# Reading a helical binder's interface with a DUF5519 family protein

The target is a DUF5519 family protein from Anaerolineae.

Target sequence: MSTLRDELVKRLEALPDVKVALWKDTGLLCVFHKDKEIAHFQNEGEIDIRLTPAIIKQQGLRPPQNTTYHLDRSKNSRWIVQSLAQAEALDKIVELVHLATEL

Starting binder, the first parent sequence: GVEELIKKYGLDNPEEAALIEALIRNVDRLYNATNDPQEKKFIAKHGMYDLEDLQEQVEDLVEDPSVSAKTVENFRKFIQIIKEDFILPKLQ

Folding the sequences together gives this model.
């Protein structure tokens, strides 16, 4: 049975020059564009995406309320955690990662 | 410790210094709350993301005429020390 994360990974790997791979032996699943990390999964339901403060503000992106990591990120952070708890988030997350490949 | 390093390197931009201190405390708390070596590395790697993100934010200050070159250099040195002495050993 395929999880939402499995489905997201398939869609991300369909983007040009995008590879999803484990970082060493940590269980951390990372998303690379031309060997540069642009995102990583924090768990089955959270992905952390490298964008810009301007894009994060423009799109009104907010982290999940109860996320464990990155508790005190500044308003100038380039990273934003997004929830993958529901299937309707898939299209938006693919769009955000695609945008990250163009930065 | 960390408080003395903050003072030693003259980190007089309070918001940035507070972010670095909070990062160190949060990583330390999470890292020491688990006995699983894989989870310890996972926690340290998340700290590394935040530290590198702060490093990029410090580099943006180079273009801010209200921030002295000395201040930027002090943050560079402090972030490098935290990376080498606090985060990287946890990733090994």
């Amino acid at each position: 049975m395929s999880t939402l994360r499995d489905e997201l990974v398939k869609r991300l790997e369909a983007l040009p020059d995008v590879k999803v791979a484990l970082w060493k032996d940590t269980g951390l699943l990372c998303v690379f564009h031309k060997d540069k990390e642009i995102a990583h999964f924090q768990n089955e339901g959270e992905i952390d995406i490298r964008l810009t403060p301007a894009i994060i503000k423009q799109q009104g992106l907010r982290p999940p309320q109860n996320t464990t990591y990155h508790l005190d990120r500044s308003k100038n952070s380039r990273w934003i955690v997004q929830s993958l708890a529901q299937a309707e988030a898939l299209d938006k997350i693919v769009e955000l990662v695609h945008l990250a490949t163009e930065l | 410790g960390v408080e003395e390093l903050i003072k030693k390197y003259g980190l007089d931009n309070p918001e940035e210094a507070a972010l670095i201190e909070a990062l160190i405390r949060n990583v330390d708390r999470l890292y020491n709350a688990t006995n699983d070596p894989q989870e310890k590395k996972f926690i340290a790697k998340h700290g590394m993301y935040d530290l590198e993100d702060l490093q990029e934010q410090v580099e943006d200050l180079v273009e801010d005429p209200s921030v002295s070159a000395k201040t930027v250099e002090n943050f560079r040195k402090f972030i490098q020390i935290i990376k080498e002495d606090f985060i990287l050993p946890k990733l090994q």

The structures and the effects described here are computed, not measured: they are likely predictions from a structural model, and remain unverified.

## Helix 2 beside the target's T68–L71 loop

What happens when binder N26, on helix 2, becomes Q and F78, on helix 4, becomes L?

Predicted affinity rises, and N26Q and F78L both enter the parent sequence. In the model, N26 only grazes target L71, whereas Q26 makes a side-chain H-bond to the backbone of target T68. The longer amide probably helps by reaching the loop. Residue 78 has no steady target contact before or after, so its share in the gain is unclear.

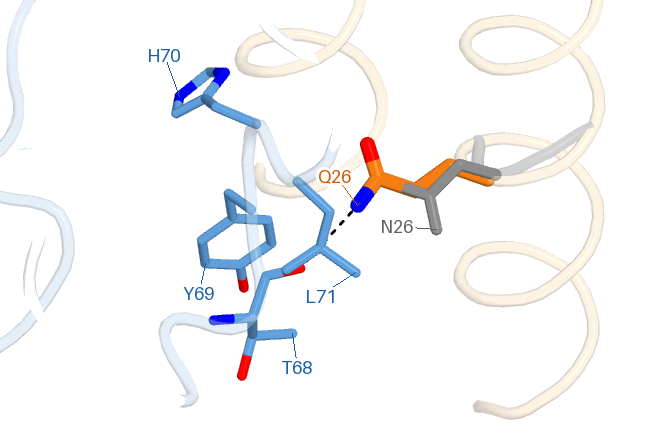
Close-up of N26Q, with the old side chain gray, the new one orange and target residues T68, Y69, H70 and L71 blue. These views use one predicted model apiece and draw its polar contacts as dashes; a bond that most other predictions lack is treated as absent in the text.

## The middle of helix 3 and its neighbors

Can the ring at Y49, in the middle of helix 3, be enlarged with Y49W while E56, further along the helix, becomes Y?

The pair is predicted to be strongly damaging, so the parent sequence stays as it is. Y49 packs against target L28, E37, H40 and W79 and H-bonds to E37 and H40. W49 keeps the packing and the E37 bond but loses the one to H40. E56 forms salt bridges with target R50 and R78; Y56 merely brushes them. Losing a negative charge beside two arginines is a likely part of the cost, though the two substitutions can't be separated.

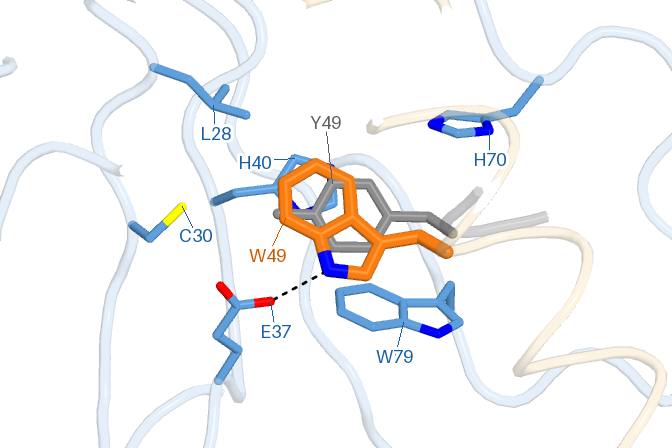
Close-up of Y49W with target residues L28, C30, E37, H40, H70 and W79.

How does helix 2 respond to L19F together with L30N?

Predicted affinity falls sharply, and neither substitution is kept. F19 actually touches more of the target than L19 did, adding D72 and R73 to S74. L30, however, packs on target T68 and Y69, and N30 holds no steady contact there. Swapping a greasy side chain for a polar one beside Y69 may explain much of the loss, but L19F is not cleared of blame.

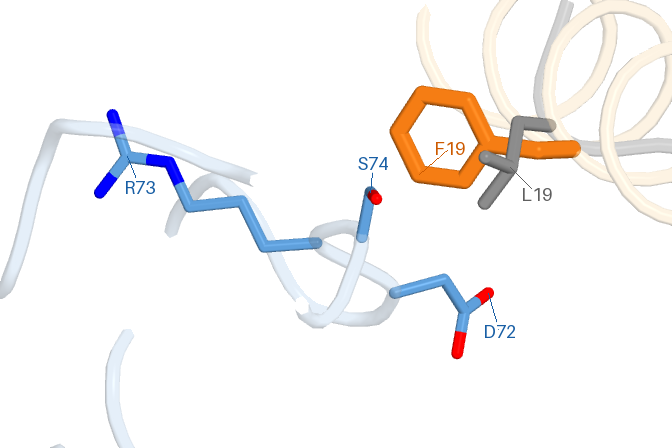
Close-up of L19F with target residues D72, R73 and S74.

What if two glutamines on helix 3 turn acidic, as Q38D and Q57D?

The modelled interaction becomes far weaker, and the parent sequence is unchanged. Q38 H-bonds to the backbone of target D25; D38 loses that bond and packs on T26 instead. At the other end, Q57 bonds to target S74, while D57 bonds to N76. A new negative charge near D25 is probably unwelcome. The shorter acid at 57 may matter too, and the pair leaves their shares open.

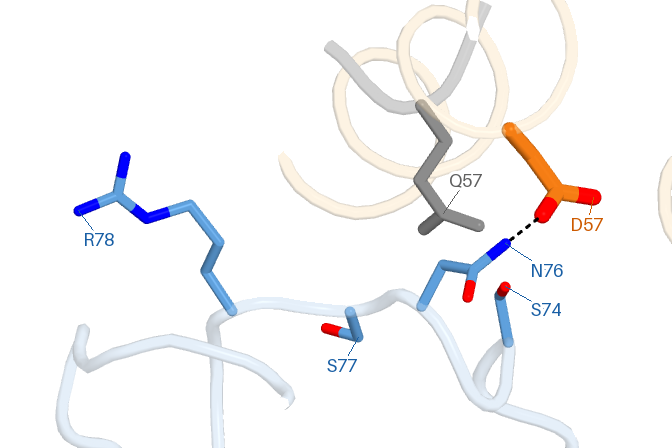
Close-up of Q57D with target residues S74, N76, S77 and R78.

Does the binder need the hydroxyl of Y49, and the charge of D60 near the end of helix 3? The candidate carries Y49F and D60I.

Together they are predicted to be severely damaging, and both are dropped. F49 still packs on target L28, E37 and H40, but without a hydroxyl it loses the H-bonds to E37 and H40, and contact with W79 goes as well. D60 forms a salt bridge with target R78 that I60 cannot make. Either loss of polar contact could weaken the interaction.

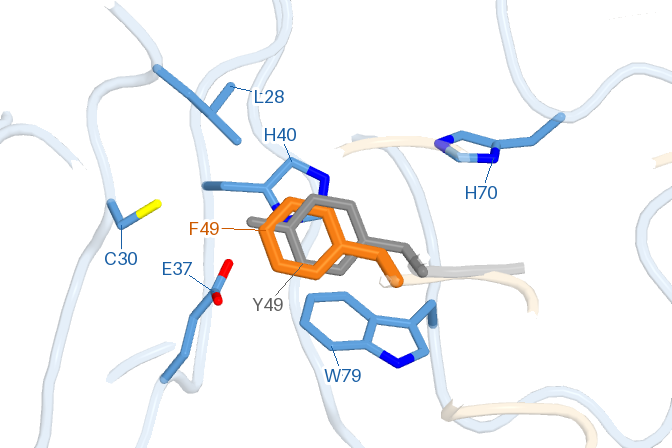
Close-up of Y49F with target residues L28, C30, E37, H40, H70 and W79.

What do K45M and D53H do to the face of helix 3?

Predicted affinity drops steeply, so the parent sequence remains. The whole binder shifts on the target. D53 had bonded to target S77 and to the backbone of R78, while packing on S77 and W79; H53 now meets E37 instead. M45 still packs on W23, but trades L28 for T26. The loss of D53's acidic group is a plausible trigger, yet the shift also breaks the salt bridge between binder K41 and target D25, so no single cause stands out.

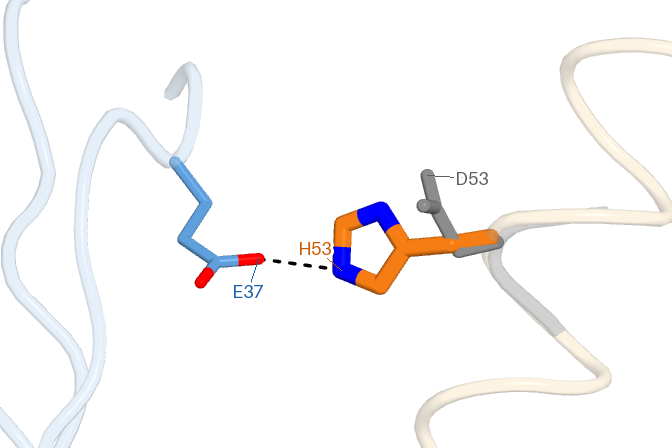
Close-up of D53H, with the old binder laid onto the new pose and target residue E37 drawn.

## Helix 2 and the charged end of helix 3

Is there room to trim, with A22G on helix 2 and E56D on helix 3?

The candidate is predicted to be plainly worse, though not drastically so, and is not carried forward. A22 packs on target D72, and G22 has no side chain to do so. D56 keeps the salt bridge with target R50 but loses the one with R78, perhaps because its side chain is shorter. Both positions lose something, and the result cannot be divided between them.

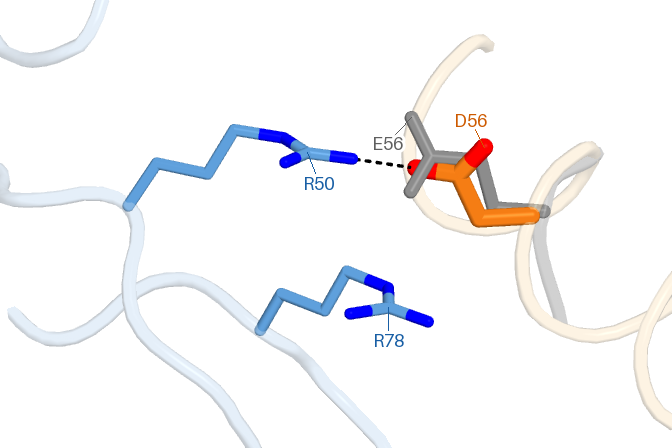
Close-up of E56D with target residues R50 and R78.

What if the aromatic side chains on helix 3 are rearranged, with H46Y and Y49F?

The modelled interaction gets much weaker, and the parent sequence stands. Y46 gains contacts, packing on target L28, H40, Q42, Y69 and H70, but it gives up the H-bond to H70. F49 again lacks the bonds to E37 and H40. Binder F42 also loses its packing on Q42 and Y69, possibly crowded by the larger ring at 46. More contact at one position does not rescue the whole.

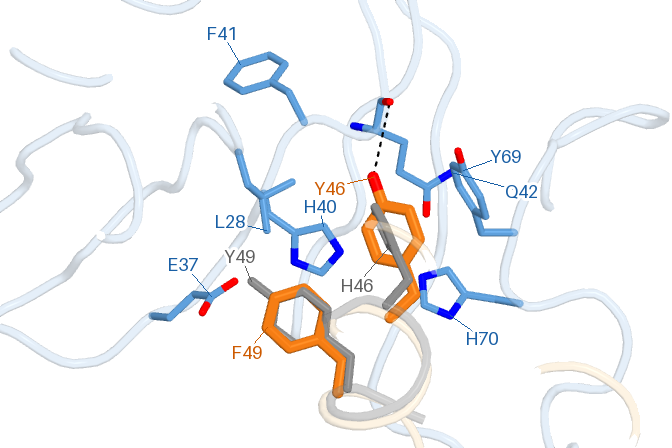
Close-up of H46Y and Y49F with target residues L28, E37, H40, F41, Q42, Y69 and H70.

Will M serve in place of L30, and L in place of E56?

No: this pair is predicted to be strongly damaging and is left out. M30 still packs on target Y69 but no longer on T68. L56 rests on R78, yet has no charge with which to hold R50 and R78. The missing salt bridges are the more obvious loss, though L30M may contribute.

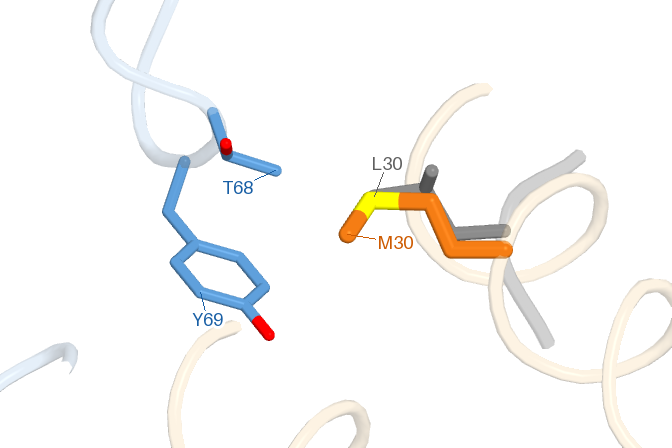
Close-up of L30M with target residues T68 and Y69.

How do L19I, on helix 2, and D60L, on helix 3, fare together?

Predicted affinity falls a long way, and the parent sequence is kept. I19 only skims target D72 and S74, where L19 had packed on S74. L60 cannot replace D60's salt bridge with R78. Loss of charge opposite an arginine probably hurts, with the poorer fit at 19 as a possible second cost.

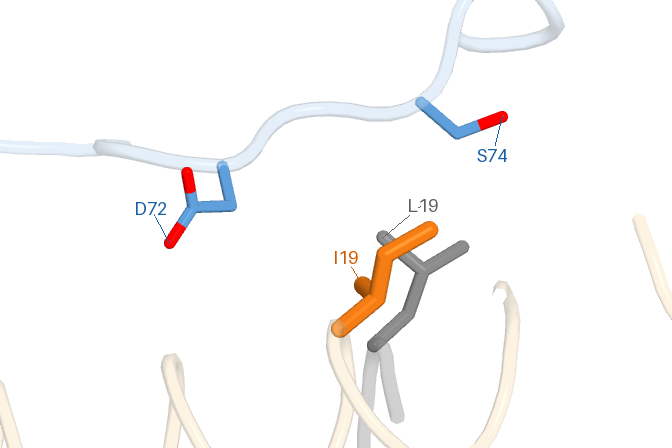
Close-up of L19I with target residues D72 and S74.

Can larger rings fit at both positions if A22 becomes H and D53 becomes Y?

The pair is predicted to be highly damaging, and neither goes forward. The model finds no placement of this binder that can be trusted, so the new contacts cannot be read. What is at stake is clear from the parent: A22 packs on target D72, and D53 bonds to S77 and the backbone of R78. Added bulk at both sites, or the lost acid at 53, may be to blame.

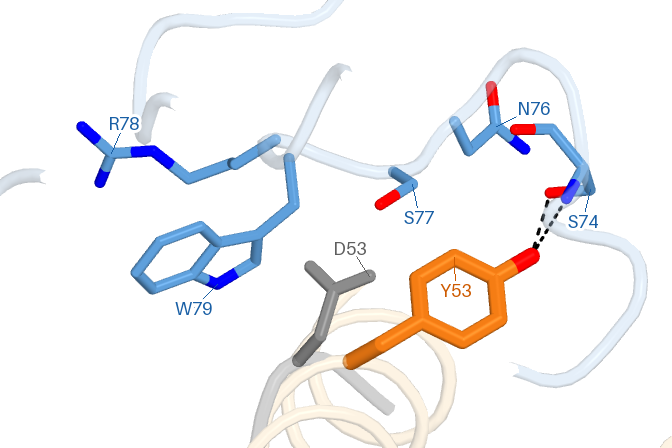
Close-up of D53Y with target residues S74, N76, S77, R78 and W79.

What follows from reversing the charge with K41E and placing one at Y49K?

The modelled interaction weakens greatly, and the parent sequence does not change. K41 pairs with target D25; E41, also negative, cannot, and only packs on T26. K49 finds a salt bridge with target E37 but loses the packing on L28 and W79. One new ion pair evidently does not offset the combined losses, which probably include repulsion near D25.

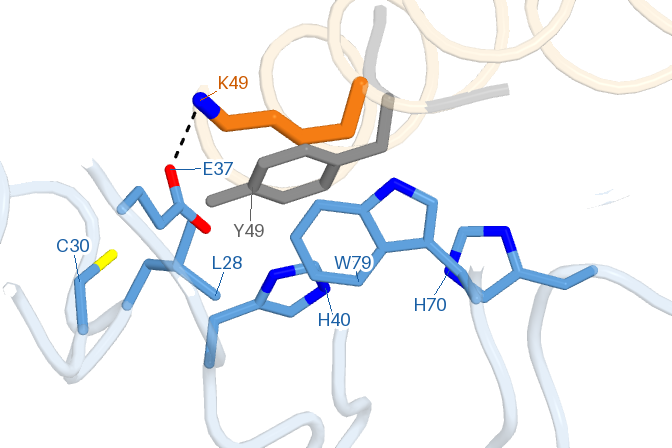
Close-up of Y49K with target residues L28, C30, E37, H40, H70 and W79.

What does a shorter side chain do at L30V, alongside Q38D?

It is another large predicted loss, and both substitutions are discarded. V30 has no steady hold on target T68 or Y69, probably because it is smaller than leucine. D38 also loses Q38's bond to the backbone of D25, and puts negative charge near that acid. The two effects remain entangled.

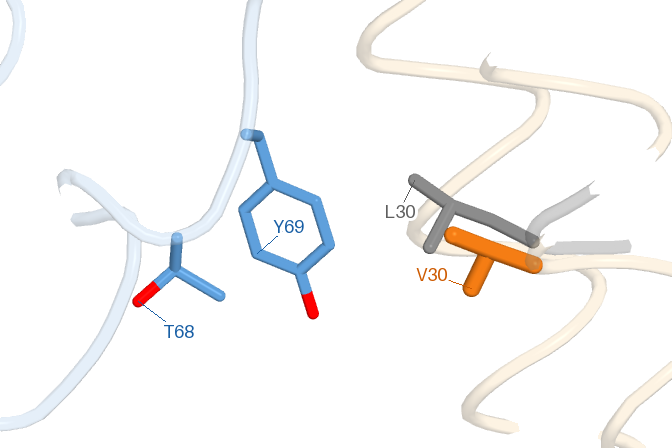
Close-up of L30V with target residues T68 and Y69.

## Outlying positions and the H70 contact

Can positions that don't touch the target matter? E16M lies on helix 2 and N35D in a loop.

The candidate is predicted to be advantageous, and both substitutions join the parent sequence. Neither position has a steady target contact before or after, so the contacts do not explain the gain.

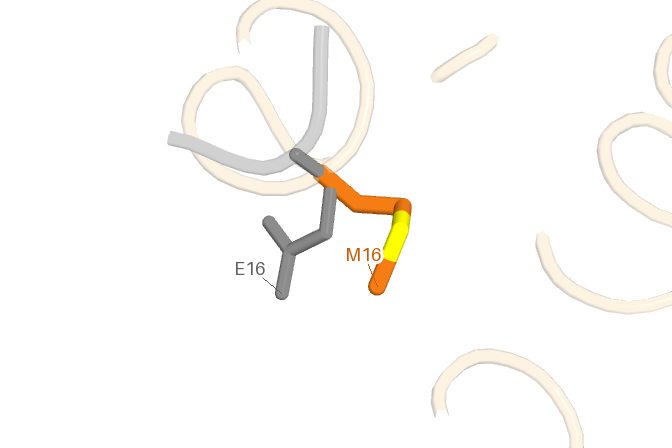
Close-up of E16M, with no target residue near enough to be drawn.

What about D28E on helix 2 with H46Q on helix 3?

Predicted affinity rises again, and this pair too is carried forward. Q46 keeps the packing on target Y69 and H70 and the H-bond to H70, giving up only the contact with Q42. A polar, uncharged side chain seems to suit this spot. Residue 28 makes no steady contact in either form, so how much it adds is unknown.

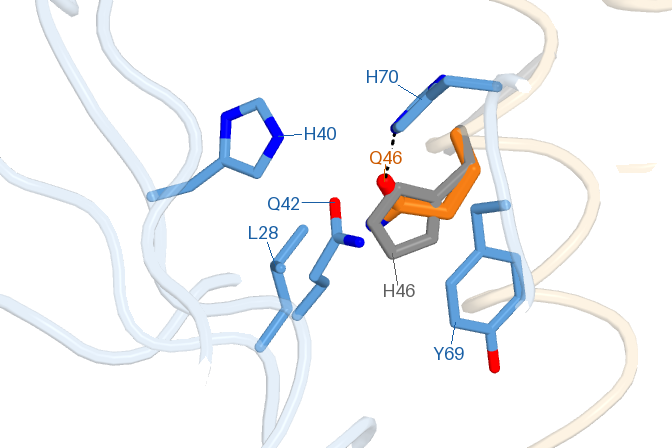
Close-up of H46Q with target residues L28, H40, Q42, Y69 and H70.

## From target D25 across to S77

With the updated parent sequence, how do L19K and Y49F behave?

They are predicted to be severely damaging, and the parent sequence holds. K19 exchanges packing on target S74 for an H-bond to it. F49 keeps all the packing of Y49 and adds C30, but loses the bonds to E37 and H40. Since the ring stays well packed, the missing hydroxyl is a reasonable suspect, with L19K a possible accomplice.

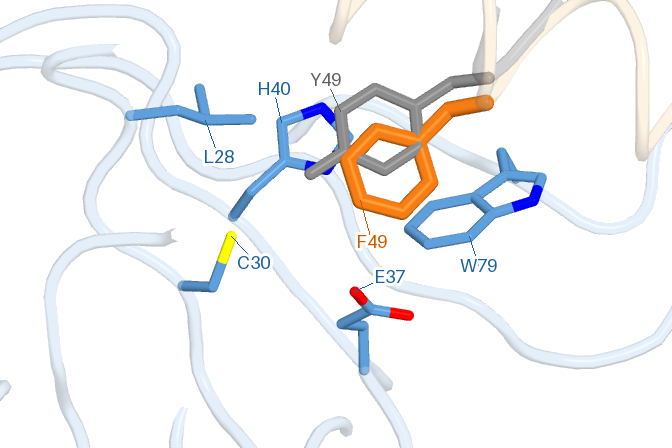
Close-up of Y49F with target residues L28, C30, E37, H40 and W79.

Do Q38V and K41R change the D25 end of the interface?

Hardly: the pair is predicted to be tolerated, with affinity about the same, and the parent sequence is retained. V38 packs on target D25 and T26, and R41 preserves the salt bridge with D25. Keeping a positive charge at 41 likely accounts for much of this tolerance.

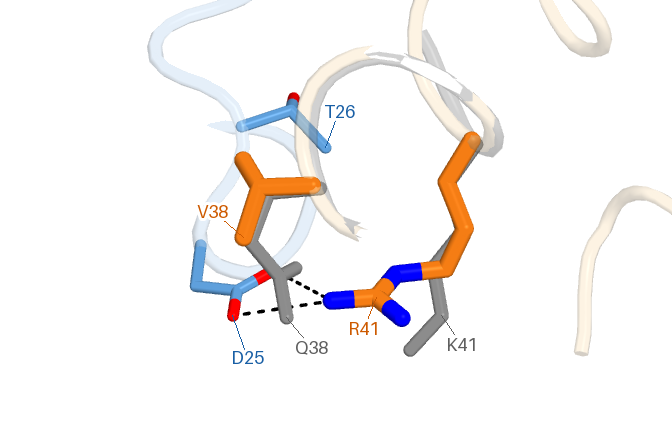
Close-up of K41R and Q38V with target residues D25 and T26.

And if Q38T is paired with Y49F?

Predicted affinity falls, plainly but less than in the earlier candidates with Y49F, and the pair is not adopted. T38 only lightly touches target D25, T26 and G27. F49 packs broadly but once more lacks the H-bonds to E37 and H40, which probably contributes to the loss.

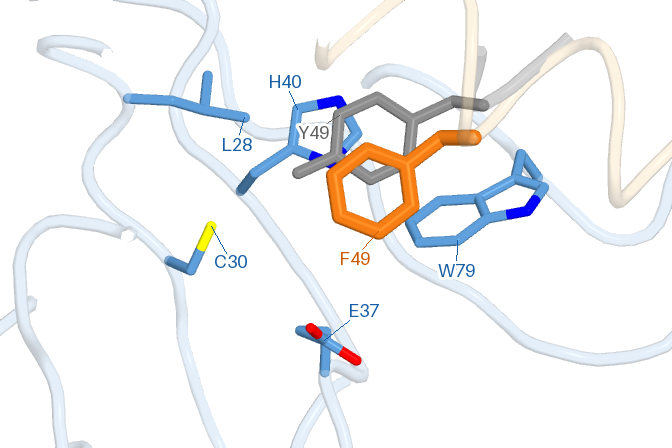
Close-up of Y49F, paired here with Q38T, with target residues L28, C30, E37, H40 and W79.

Can an amide stand in for the acid at D53Q, with L91 on helix 4 becoming K?

The candidate is predicted to be far worse and is rejected. No reliable pose emerges, so its contacts cannot be compared. In the parent, D53 bonds to target S77 and the backbone of R78, while L91 just grazes W23 and K24. Loss of the acid's charge is the likelier problem, but L91K is not ruled out.

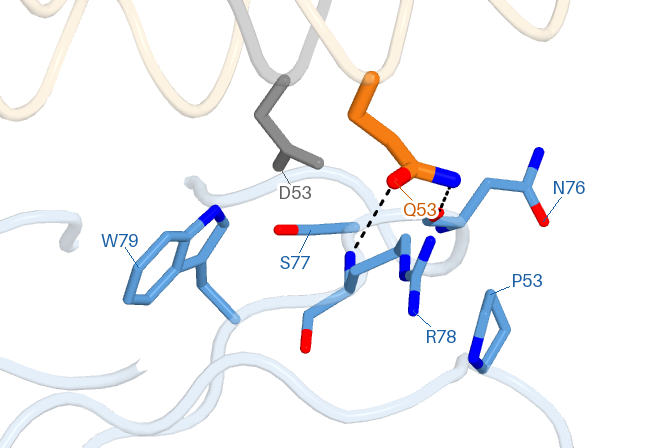
Close-up of D53Q with target residues P53, N76, S77, R78 and W79.

The best design overall combines N26Q, F78L, E16M, N35D, D28E and H46Q, and its predicted affinity is far above that of the starting binder.

Final sequence: GVEELIKKYGLDNPEMAALIEALIRQVERLYNATDDPQEKKFIAKQGMYDLEDLQEQVEDLVEDPSVSAKTVENFRKLIQIIKEDFILPKLQ

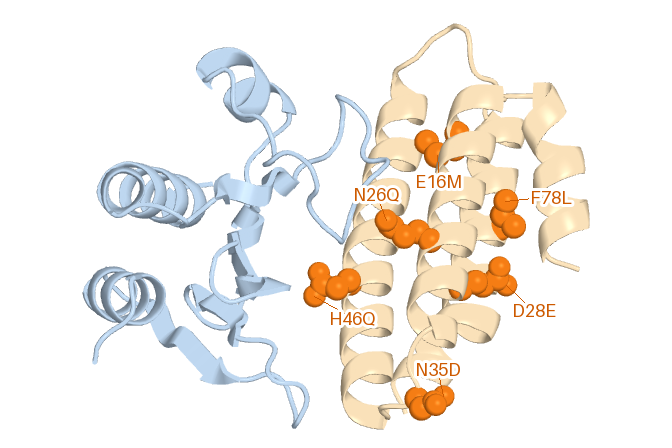
The whole final complex, with the target pale blue, the binder pale orange and the side chains that differ from the start shown as orange spheres.

## What this target wants from a binder

The predictions favor a helix 3 that pairs an aromatic center with well-placed charges. At 49, tyrosine looks best: it packs among target L28, E37, H40 and W79 and bonds to E37 and H40. F, W and K all accompany losses, though always with a second substitution.

Toward target R50 and R78, keep acids at 53, 56 and 60. Every replacement tried there belongs to a weaker candidate, even the shorter acid E56D. Near target D25, keep a positive charge at 41, where R is tolerated, and avoid an acid at 38, where V is acceptable.

On helix 2, leucine at 19 and 30 and a small alanine at 22 are the safest choices, although no test isolates them. Beside the target's T68–H70 loop, glutamine at 26 and 46 appears in the improved designs and offers polar contacts without charge.

Two cautions remain. Extra contacts do not guarantee a better prediction, as H46Y with Y49F shows. And some gains, such as E16M with N35D, come from positions that never touch the target, for reasons the contacts leave open.